Editing a minibinder against a Lachnospiraceae TIR domain-containing protein

The target was a TIR domain-containing protein from unclassified Lachnospiraceae, possibly a single domain of it, and the binder was an 87-residue minibinder.

Target sequence: MKVIVHDLQEKLWQELGMRLHEKDIVIGKEKNIADSRIEELMGSCGQLIIISRCVYGGFSPFIQQMFDRRRENFEPFLEVRQGQSQYVVNHENKSAFGLICCFYGDNITSAEEQSARIQSVLDGVALRARGVKVLFYDTADKLKQLNNVCV

Starting binder: PSDDNPPVTRATAEIEPVLHDGKPKLLVRIRLISPDGEQVGQHVIIVPPDSDLPAEILRAVREYQENPDRLRVVPDGDGYRVELIEP

Co-folded model of the target and the binder:
Amino acid sequence: MKVIVHDLQEKLWQELGMRLHEKDIVIGKEKNIADSRIEELMGSCGQLIIISRCVYGGFSPFIQQMFDRRRENFEPFLEVRQGQSQYVVNHENKSAFGLICCFYGDNITSAEEQSARIQSVLDGVALRARGVKVLFYDTADKLKQLNNVCV
Amino acid sequence: PSDDNPPVTRATAEIEPVLHDGKPKLLVRIRLISPDGEQVGQHVIIVPPDSDLPAEILRAVREYQENPDRLRVVPDGDGYRVELIEP
């Protein structure tokens, strides 16, 4: 089972023709889903796929707010350990899912890609994802290529 | 950056220590704020701990927060800078 969260207009999402299995879940901007349901889905999915416009080298507001709300519901991974100033990652309770962050947009620069990759990794660590993959597409219609990456 | 990005009139910046590939680094997080006060973007860089860039960013963001109508985020090579614009 995969969970897809995207910020596309619904018409464009439908036009992409993404391959979906019966149990797959799609969350778009126009769908109001309770936070407890989203946490339930993440606990049972094998892939969490985020599709976001690249905005100044980061997630669009809808997607960023989803990550911000999830961080409030998870233990922080960004702690200074006693006696050392370091950023600590807790891997003891990894989730079952892999995270794939897919950024789309024109004129994505090298600095924006680096920023988006860093943010994706930080969010994957905060969500305790099994791993993080970050992909970039210079147009939204190229997102069809995700059918070759996702099962 | 995309021409379709939302407008930005303010920014805030935070600096935090991180381990990156087992080495101490500084993470600079820049939040980009629209004219109506909403965060519309976030940009992140990681730099060596002896870099002057974080202090330069904090100074620029603080200066522009006091003059928000004269601020814009512009491309600079592969990155961004914050610019004070004349009225």

The site included a stretch of the target from Arg53 to Tyr56, a loop carrying Asp106, and a helical face formed by Ala111, Glu112, Ser115, Ile118, Gln119 and Leu122. The starting binder met the first two with its N-terminal loop and laid its third strand along the helix. All structures and effects described here came from computation, not from experiment.

The first mutant changed serine 2 to asparagine in the binder's N-terminal loop, where the serine hydrogen-bonded to target Asp106. The predicted outcome for engagement of the target was a large loss. Asn2 bonded to the backbone of Asp106 instead, while binder Asn5 and Leu27 lost their packing against target Val55 and Leu122, respectively. The longer side chain may have disturbed how this particular design sat on the target.

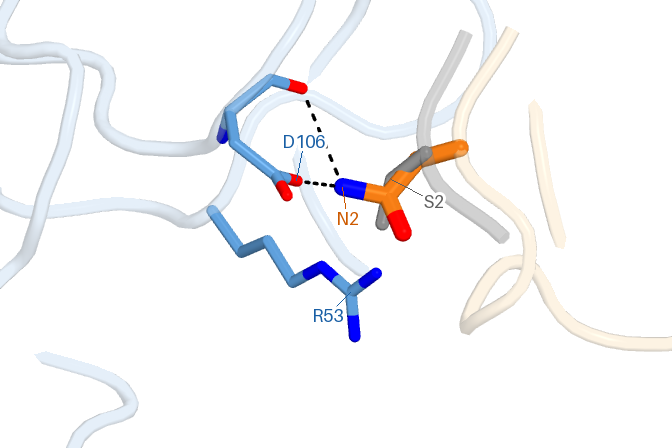
Serine 2 to asparagine, with the old side chain in gray, the new one in orange, and target Arg53 and Asp106 in blue. Here and below, any dashes link polar atoms that lie close in one sampled model; the description keeps to bonds found in a majority of the models.

The starting design remained the incumbent, or best so far, and the next edit was proline 6 to leucine. This loop proline rested against target Val55 and made a backbone hydrogen bond to Tyr56. The model suggested that the edit left affinity far lower than before. The mutant could not be placed reliably on the target, perhaps because the rigid proline ring had helped hold the loop in shape.

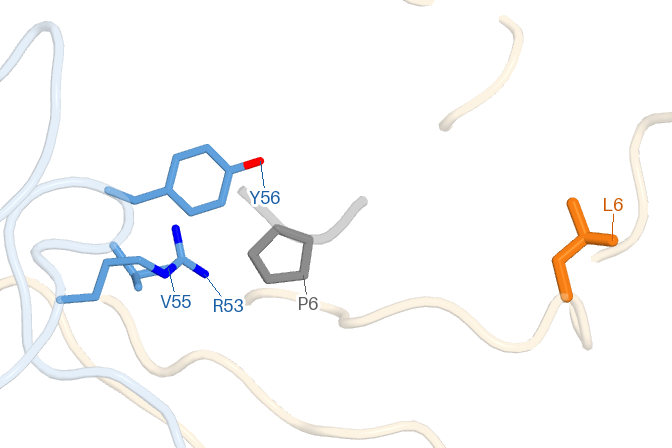
Proline 6 to leucine, overlaid on the earlier pose, with target Arg53, Val55 and Tyr56.

Another mutant combined proline 6 to tyrosine with tyrosine 80 to phenylalanine. Tyr80, in the binder's fifth strand, lay against target Glu112 and hydrogen-bonded to it. The computed consequence was greatly weakened binding. Again no dependable pose emerged. Losing proline was the common factor with the previous mutant, although removing the Tyr80 hydroxyl could also have contributed.

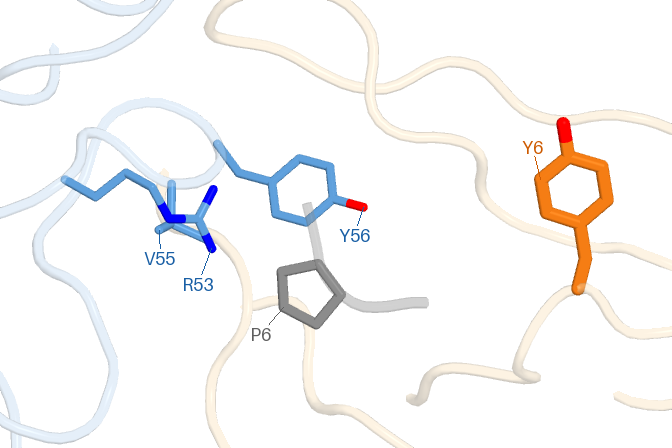
Proline 6 to tyrosine, overlaid on the earlier pose, with target Arg53, Val55 and Tyr56.

Isoleucine 45 to valine was paired with tyrosine 80 to aspartate. Ile45, in the third strand, only grazed target Ile118, while Tyr80 engaged Glu112. The pair was expected to leave binding about as it was. Val45 made no lasting contact, Asp80 settled against target Ala111, and binder Leu27 lost its contact with Leu122. The bond from Tyr80 therefore seemed dispensable, and the incumbent stayed.

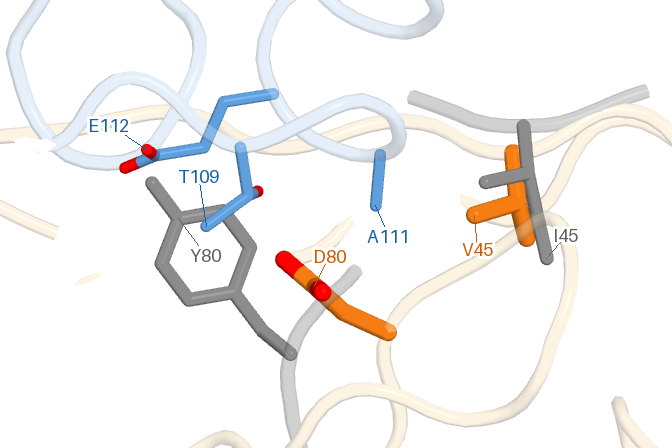
Tyrosine 80 to aspartate and isoleucine 45 to valine, with the old binder overlaid on the new pose and target Thr109, Ala111 and Glu112 drawn.

Histidine 43 to phenylalanine altered a third-strand residue that touched target Ser115 and hydrogen-bonded to the backbone of Tyr56. With this edit installed, the design was predicted to be a superior binder, and it became the incumbent. Phe43 packed against target Ala111, Glu112 and Ser115. Binder Pro1 and Tyr64 also gained contact with Tyr56, while Pro6 came away from Val55. A nonpolar ring covering more of the helix probably outweighed the lost hydrogen bond.

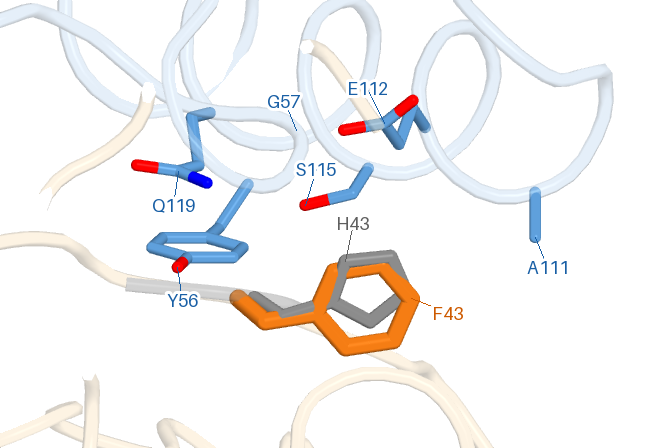
Histidine 43 to phenylalanine among target Tyr56, Ala111, Glu112 and Ser115.

Serine 2 to asparagine was then repeated with Phe43 present, the serine still being bonded to target Asp106. On this prediction, the edit would make binding essentially no different, and it was not kept. Asn2 only brushed target Arg53, Gly105 and Asp106, and binder Pro1 lost contact with Tyr56. Firmer packing at Phe43 may have made the binder less reliant on the tip of its loop.

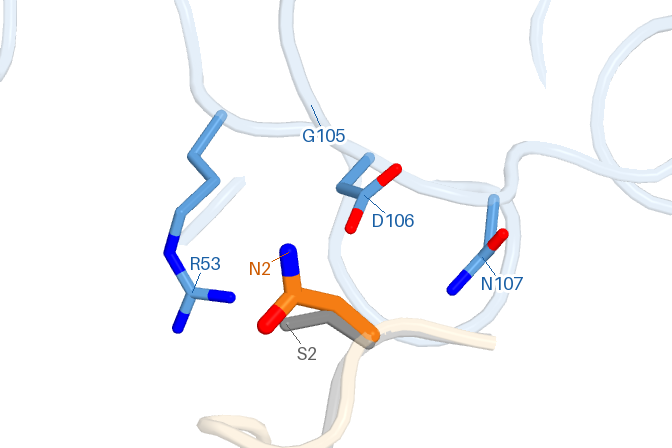
Serine 2 to asparagine near target Arg53, Gly105, Asp106 and Asn107.

Valine 40 to alanine shortened a third-strand side chain that lightly touched target Val55, Tyr56 and Pro61. The modelled outcome was no real change, so the incumbent stood. Ala40 still skimmed Val55 and Tyr56, and binder Val44 gained packing against Ser115. The extra bulk of valine apparently contributed little at position 40.

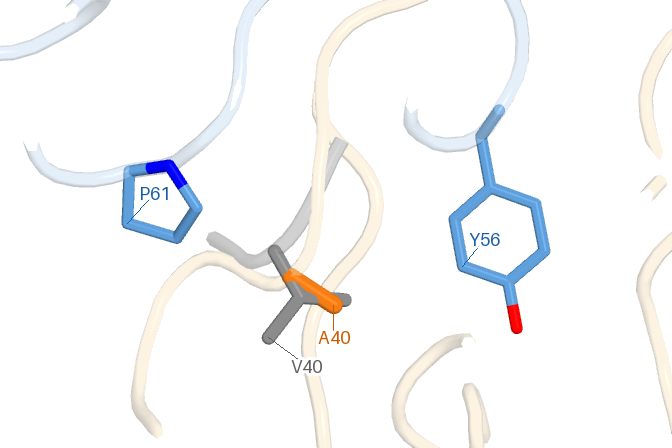
Valine 40 to alanine beside target Tyr56 and Pro61.

The next mutant carried asparagine 5 to isoleucine and leucine 19 to tyrosine. Asn5, in the N-terminal loop, hydrogen-bonded to target Arg53 and lay against Val55 and Tyr56, while Leu19, in the first strand, touched Glu79. The model put affinity far lower than before. The binder shifted, with Ile5 against Arg53 and Tyr56 and Tyr19 against Gly83. Binder Asp4 gained a salt bridge to Arg53, but the hydrogen bonds from positions 2 and 5 disappeared. Isoleucine's lack of a polar amide was one plausible cause, and the bulkier Tyr19 was another.

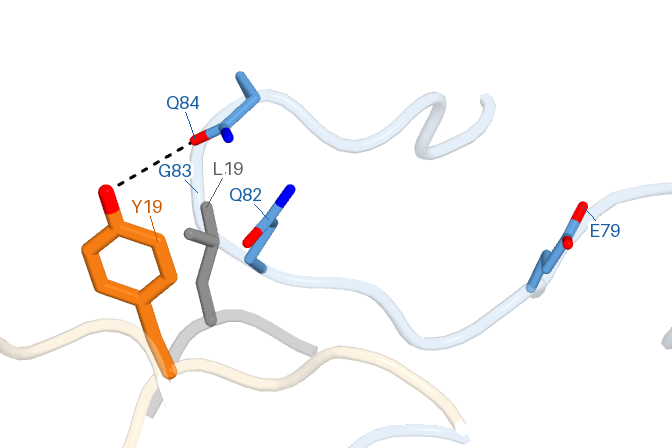
Leucine 19 to tyrosine with target Glu79, Gln82, Gly83 and Gln84.

Proline 17 to asparagine came with glutamine 39 to arginine. Pro17, in the first strand, grazed target Leu78, and Gln39, in a loop, grazed Pro61, Gln64 and Asp68. The predicted consequence was preserved binding, and neither edit was carried forward. Asn17 just reached target Pro76, and Arg39 just reached Pro61. Both probably remained too peripheral to add anything.

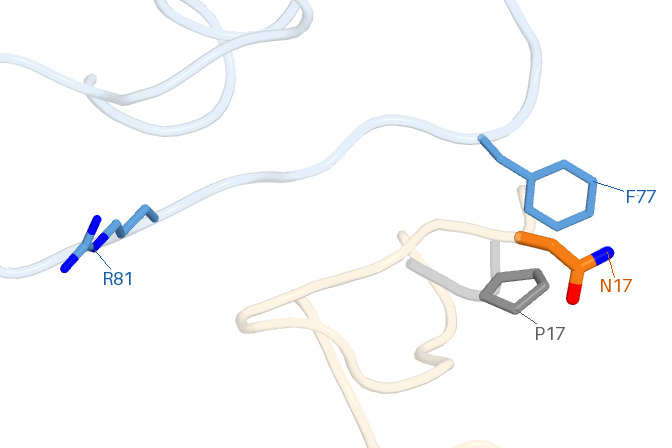
Proline 17 to asparagine near target Phe77 and Arg81.

Arginine 29 to glutamate reversed a charge in the binder's second strand, where the arginine sat close to the similarly positive target Arg71. The edit was expected to weaken binding severely. Although it could in principle have replaced repulsion with a salt bridge, the model found no trustworthy arrangement of the complex. The contacts did not explain this result.

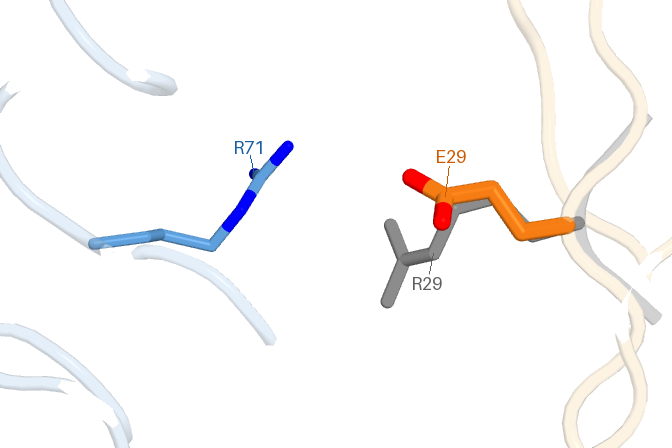
Arginine 29 to glutamate beside target Arg71.

Proline 1 to histidine changed the binder's terminal residue, which leaned on target Tyr56. With histidine installed, the design was modelled as a roughly equivalent binder and did not replace the incumbent. His1 kept the Tyr56 contact and formed a main-chain hydrogen bond with the backbone of target Asn107, while binder Asn5 lost its packing against Val55. The gain and loss may have offset each other.

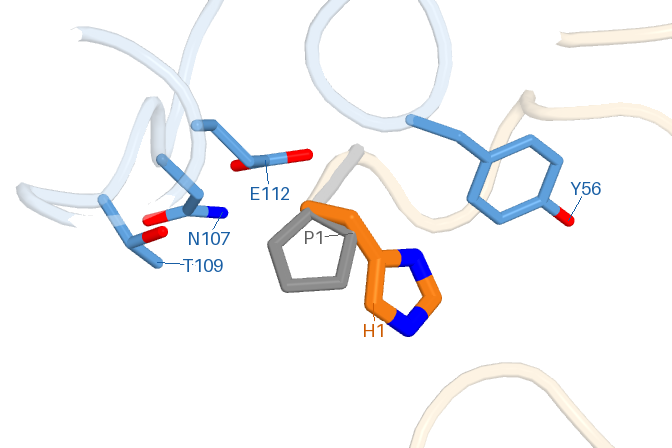
Proline 1 to histidine with target Tyr56, Asn107, Thr109 and Glu112.

Serine 2 to threonine was combined with leucine 27 to alanine. Ser2 bonded to target Asp106, and Leu27, in the second strand, made a hydrophobic contact with Leu122. On this prediction, the pair would make binding much weaker. No reliable pose was obtained. Since this incumbent had tolerated asparagine at position 2, shortening Leu27 was a reasonable suspect, but the branched threonine could also have distorted the loop.

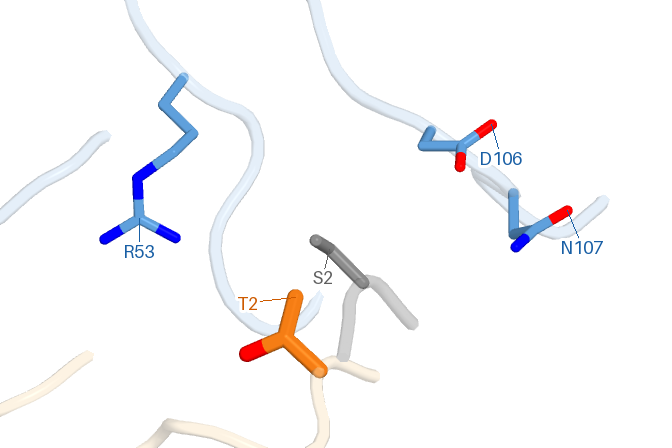
Serine 2 to threonine near target Arg53, Asp106 and Asn107.

Glutamine 42 to lysine altered a third-strand residue that hydrogen-bonded to target Gln119 through both backbone and side chain. The computed outcome for engagement was no appreciable change, and the incumbent remained. Lys42 kept the backbone bond, lay against Gln119 and formed a salt bridge with target Asp68. It also approached target Arg71, whose positive charge may have cancelled any benefit.

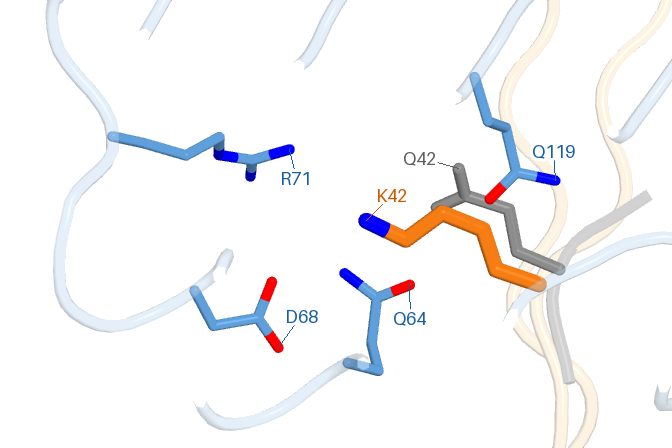
Glutamine 42 to lysine among target Gln64, Asp68, Arg71 and Gln119.

Glutamine 42 to alanine cut the same side chain back to a methyl group. The model suggested that this left affinity about where it was, and the edit was not retained. Only the backbone bond to target Gln119 survived. Glutamine, lysine and alanine all made that bond, which implied that this position worked mainly through its backbone.

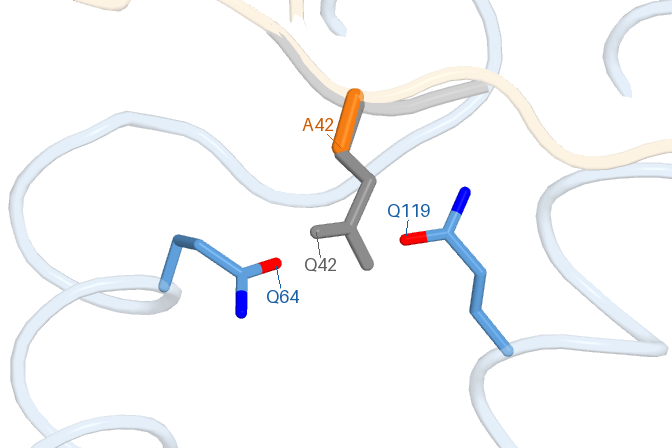
Glutamine 42 to alanine with target Gln64 and Gln119.

Proline 1 to phenylalanine was paired with asparagine 5 to glutamine. Both original residues touched target Tyr56, and Asn5 also contacted Val55 and bonded to Arg53. The modelled consequence was weakened binding. Phe1 only skimmed target Asp106 and Asn107, and Gln5 kept just the Tyr56 contact, although binder Pro6 and Phe43 gained packing against Tyr56 and Gly57, respectively. As with isoleucine at position 5, the hydrogen bond to Arg53 was gone. This hinted that asparagine's length and polarity both mattered, though neither replacement was tested alone.

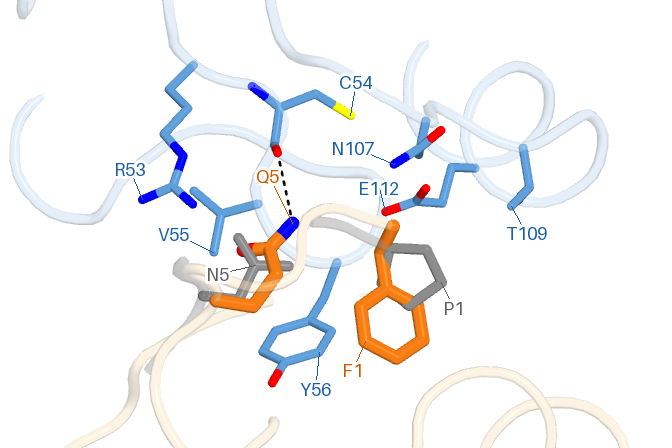
Asparagine 5 to glutamine and proline 1 to phenylalanine, with target Arg53, Val55, Tyr56 and Asn107.

Glutamate 16 to isoleucine and proline 17 to glutamine changed neighbors in the first strand. Glu16 had no persistent target contact, and Pro17 brushed Leu78. The edits were expected to leave binding much the same, and neither was adopted. Ile16 stayed clear of the target and Gln17 grazed Pro76, so both probably lay too far out to help. Elsewhere, binder Val44 gained packing against Ser115, and Pro1 came away from Tyr56.

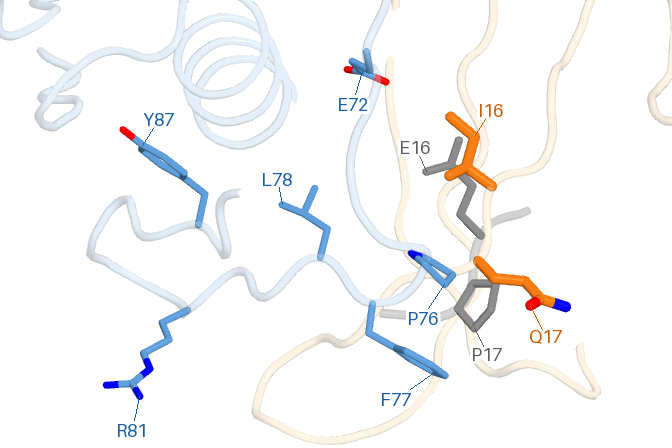
Proline 17 to glutamine and glutamate 16 to isoleucine, with target Pro76, Phe77, Leu78 and Arg81.

Proline 17 to alanine came with glutamine 65 to isoleucine. Pro17 had only its faint contact with target Leu78, and Gln65, in a binder loop, had no stable partner on the target. With both installed, the design was predicted to be a superior binder, and it became the incumbent. Neither new residue touched the target consistently, so contacts did not account for the gain. An effect on the binder's own conformation was possible, but neither edit could be credited separately.

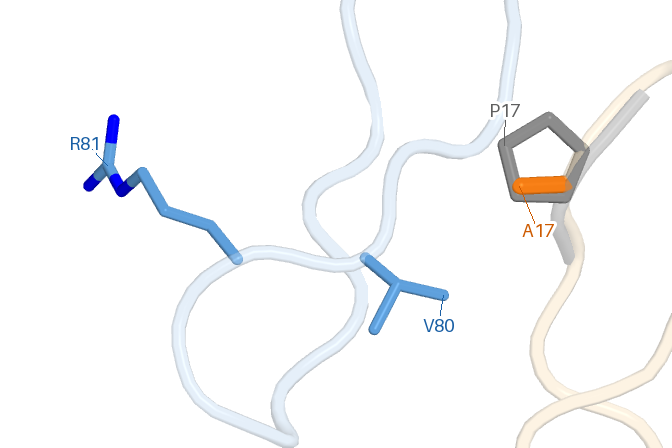
Proline 17 to alanine near target Val80 and Arg81.

On that incumbent, glutamate 16 to isoleucine was combined with phenylalanine 43 to glycine. Glu16 now grazed target Leu78, while Phe43 covered Ala111, Glu112 and Ser115. On this prediction, the pair would make binding far weaker. Gly43 made only glancing contact with target Tyr56, Ser115 and Gln119, Ile16 brushed Leu122, and binder Leu19 and Asp21 came against Val80. Because Ile16 had been tolerated in an earlier pair, removing the ring was the likelier cause.

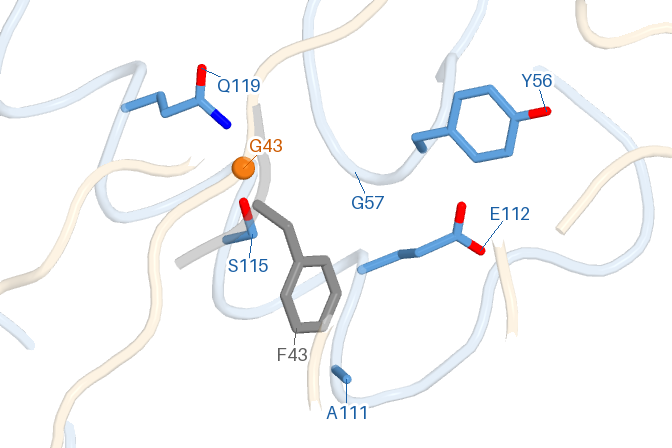
Phenylalanine 43 to glycine among target Tyr56, Ala111, Glu112, Ser115 and Gln119.

The best design overall carried histidine 43 to phenylalanine, proline 17 to alanine and glutamine 65 to isoleucine. It was predicted to bind far better than the starting design, and its interface was modelled with confidence.

Final binder: PSDDNPPVTRATAEIEAVLHDGKPKLLVRIRLISPDGEQVGQFVIIVPPDSDLPAEILRAVREYIENPDRLRVVPDGDGYRVELIEP

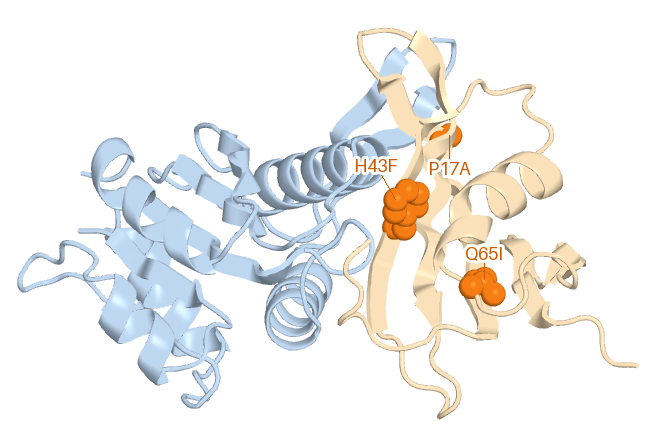
The final complex, with the target in pale blue, the binder in pale orange, and the side chains that differ from the start as orange spheres.

Taken together, the predictions favored a binder strand running along the target helix, with backbone hydrogen bonds from position 42 to Gln119 and from position 44 to Ser115. Position 43 did best with a nonpolar aromatic ring over target Ala111, Glu112 and Ser115. Hydrophobic binder residues completed that face, with Val44 and Ile46 on Ile118 and Leu27 on Leu122. In the N-terminal loop, the predictions favored proline at position 6 and probably a short amide at position 5 to bond with target Arg53, while binder Pro1, Val8, Leu32 and Tyr64 gathered around target Tyr56. Ala17 and Ile65 were favored as a pair, despite making no steady contact.

Binder positions 40 and 42 tolerated smaller side chains, whereas tolerance at position 2 depended on the rest of the design. The predictions argued against replacing Pro6 or reversing the charge of Arg29, even beside target Arg71. Less directly, because the evidence came from paired edits, they also argued against replacing Asn5, shortening Leu27 or removing the ring at position 43.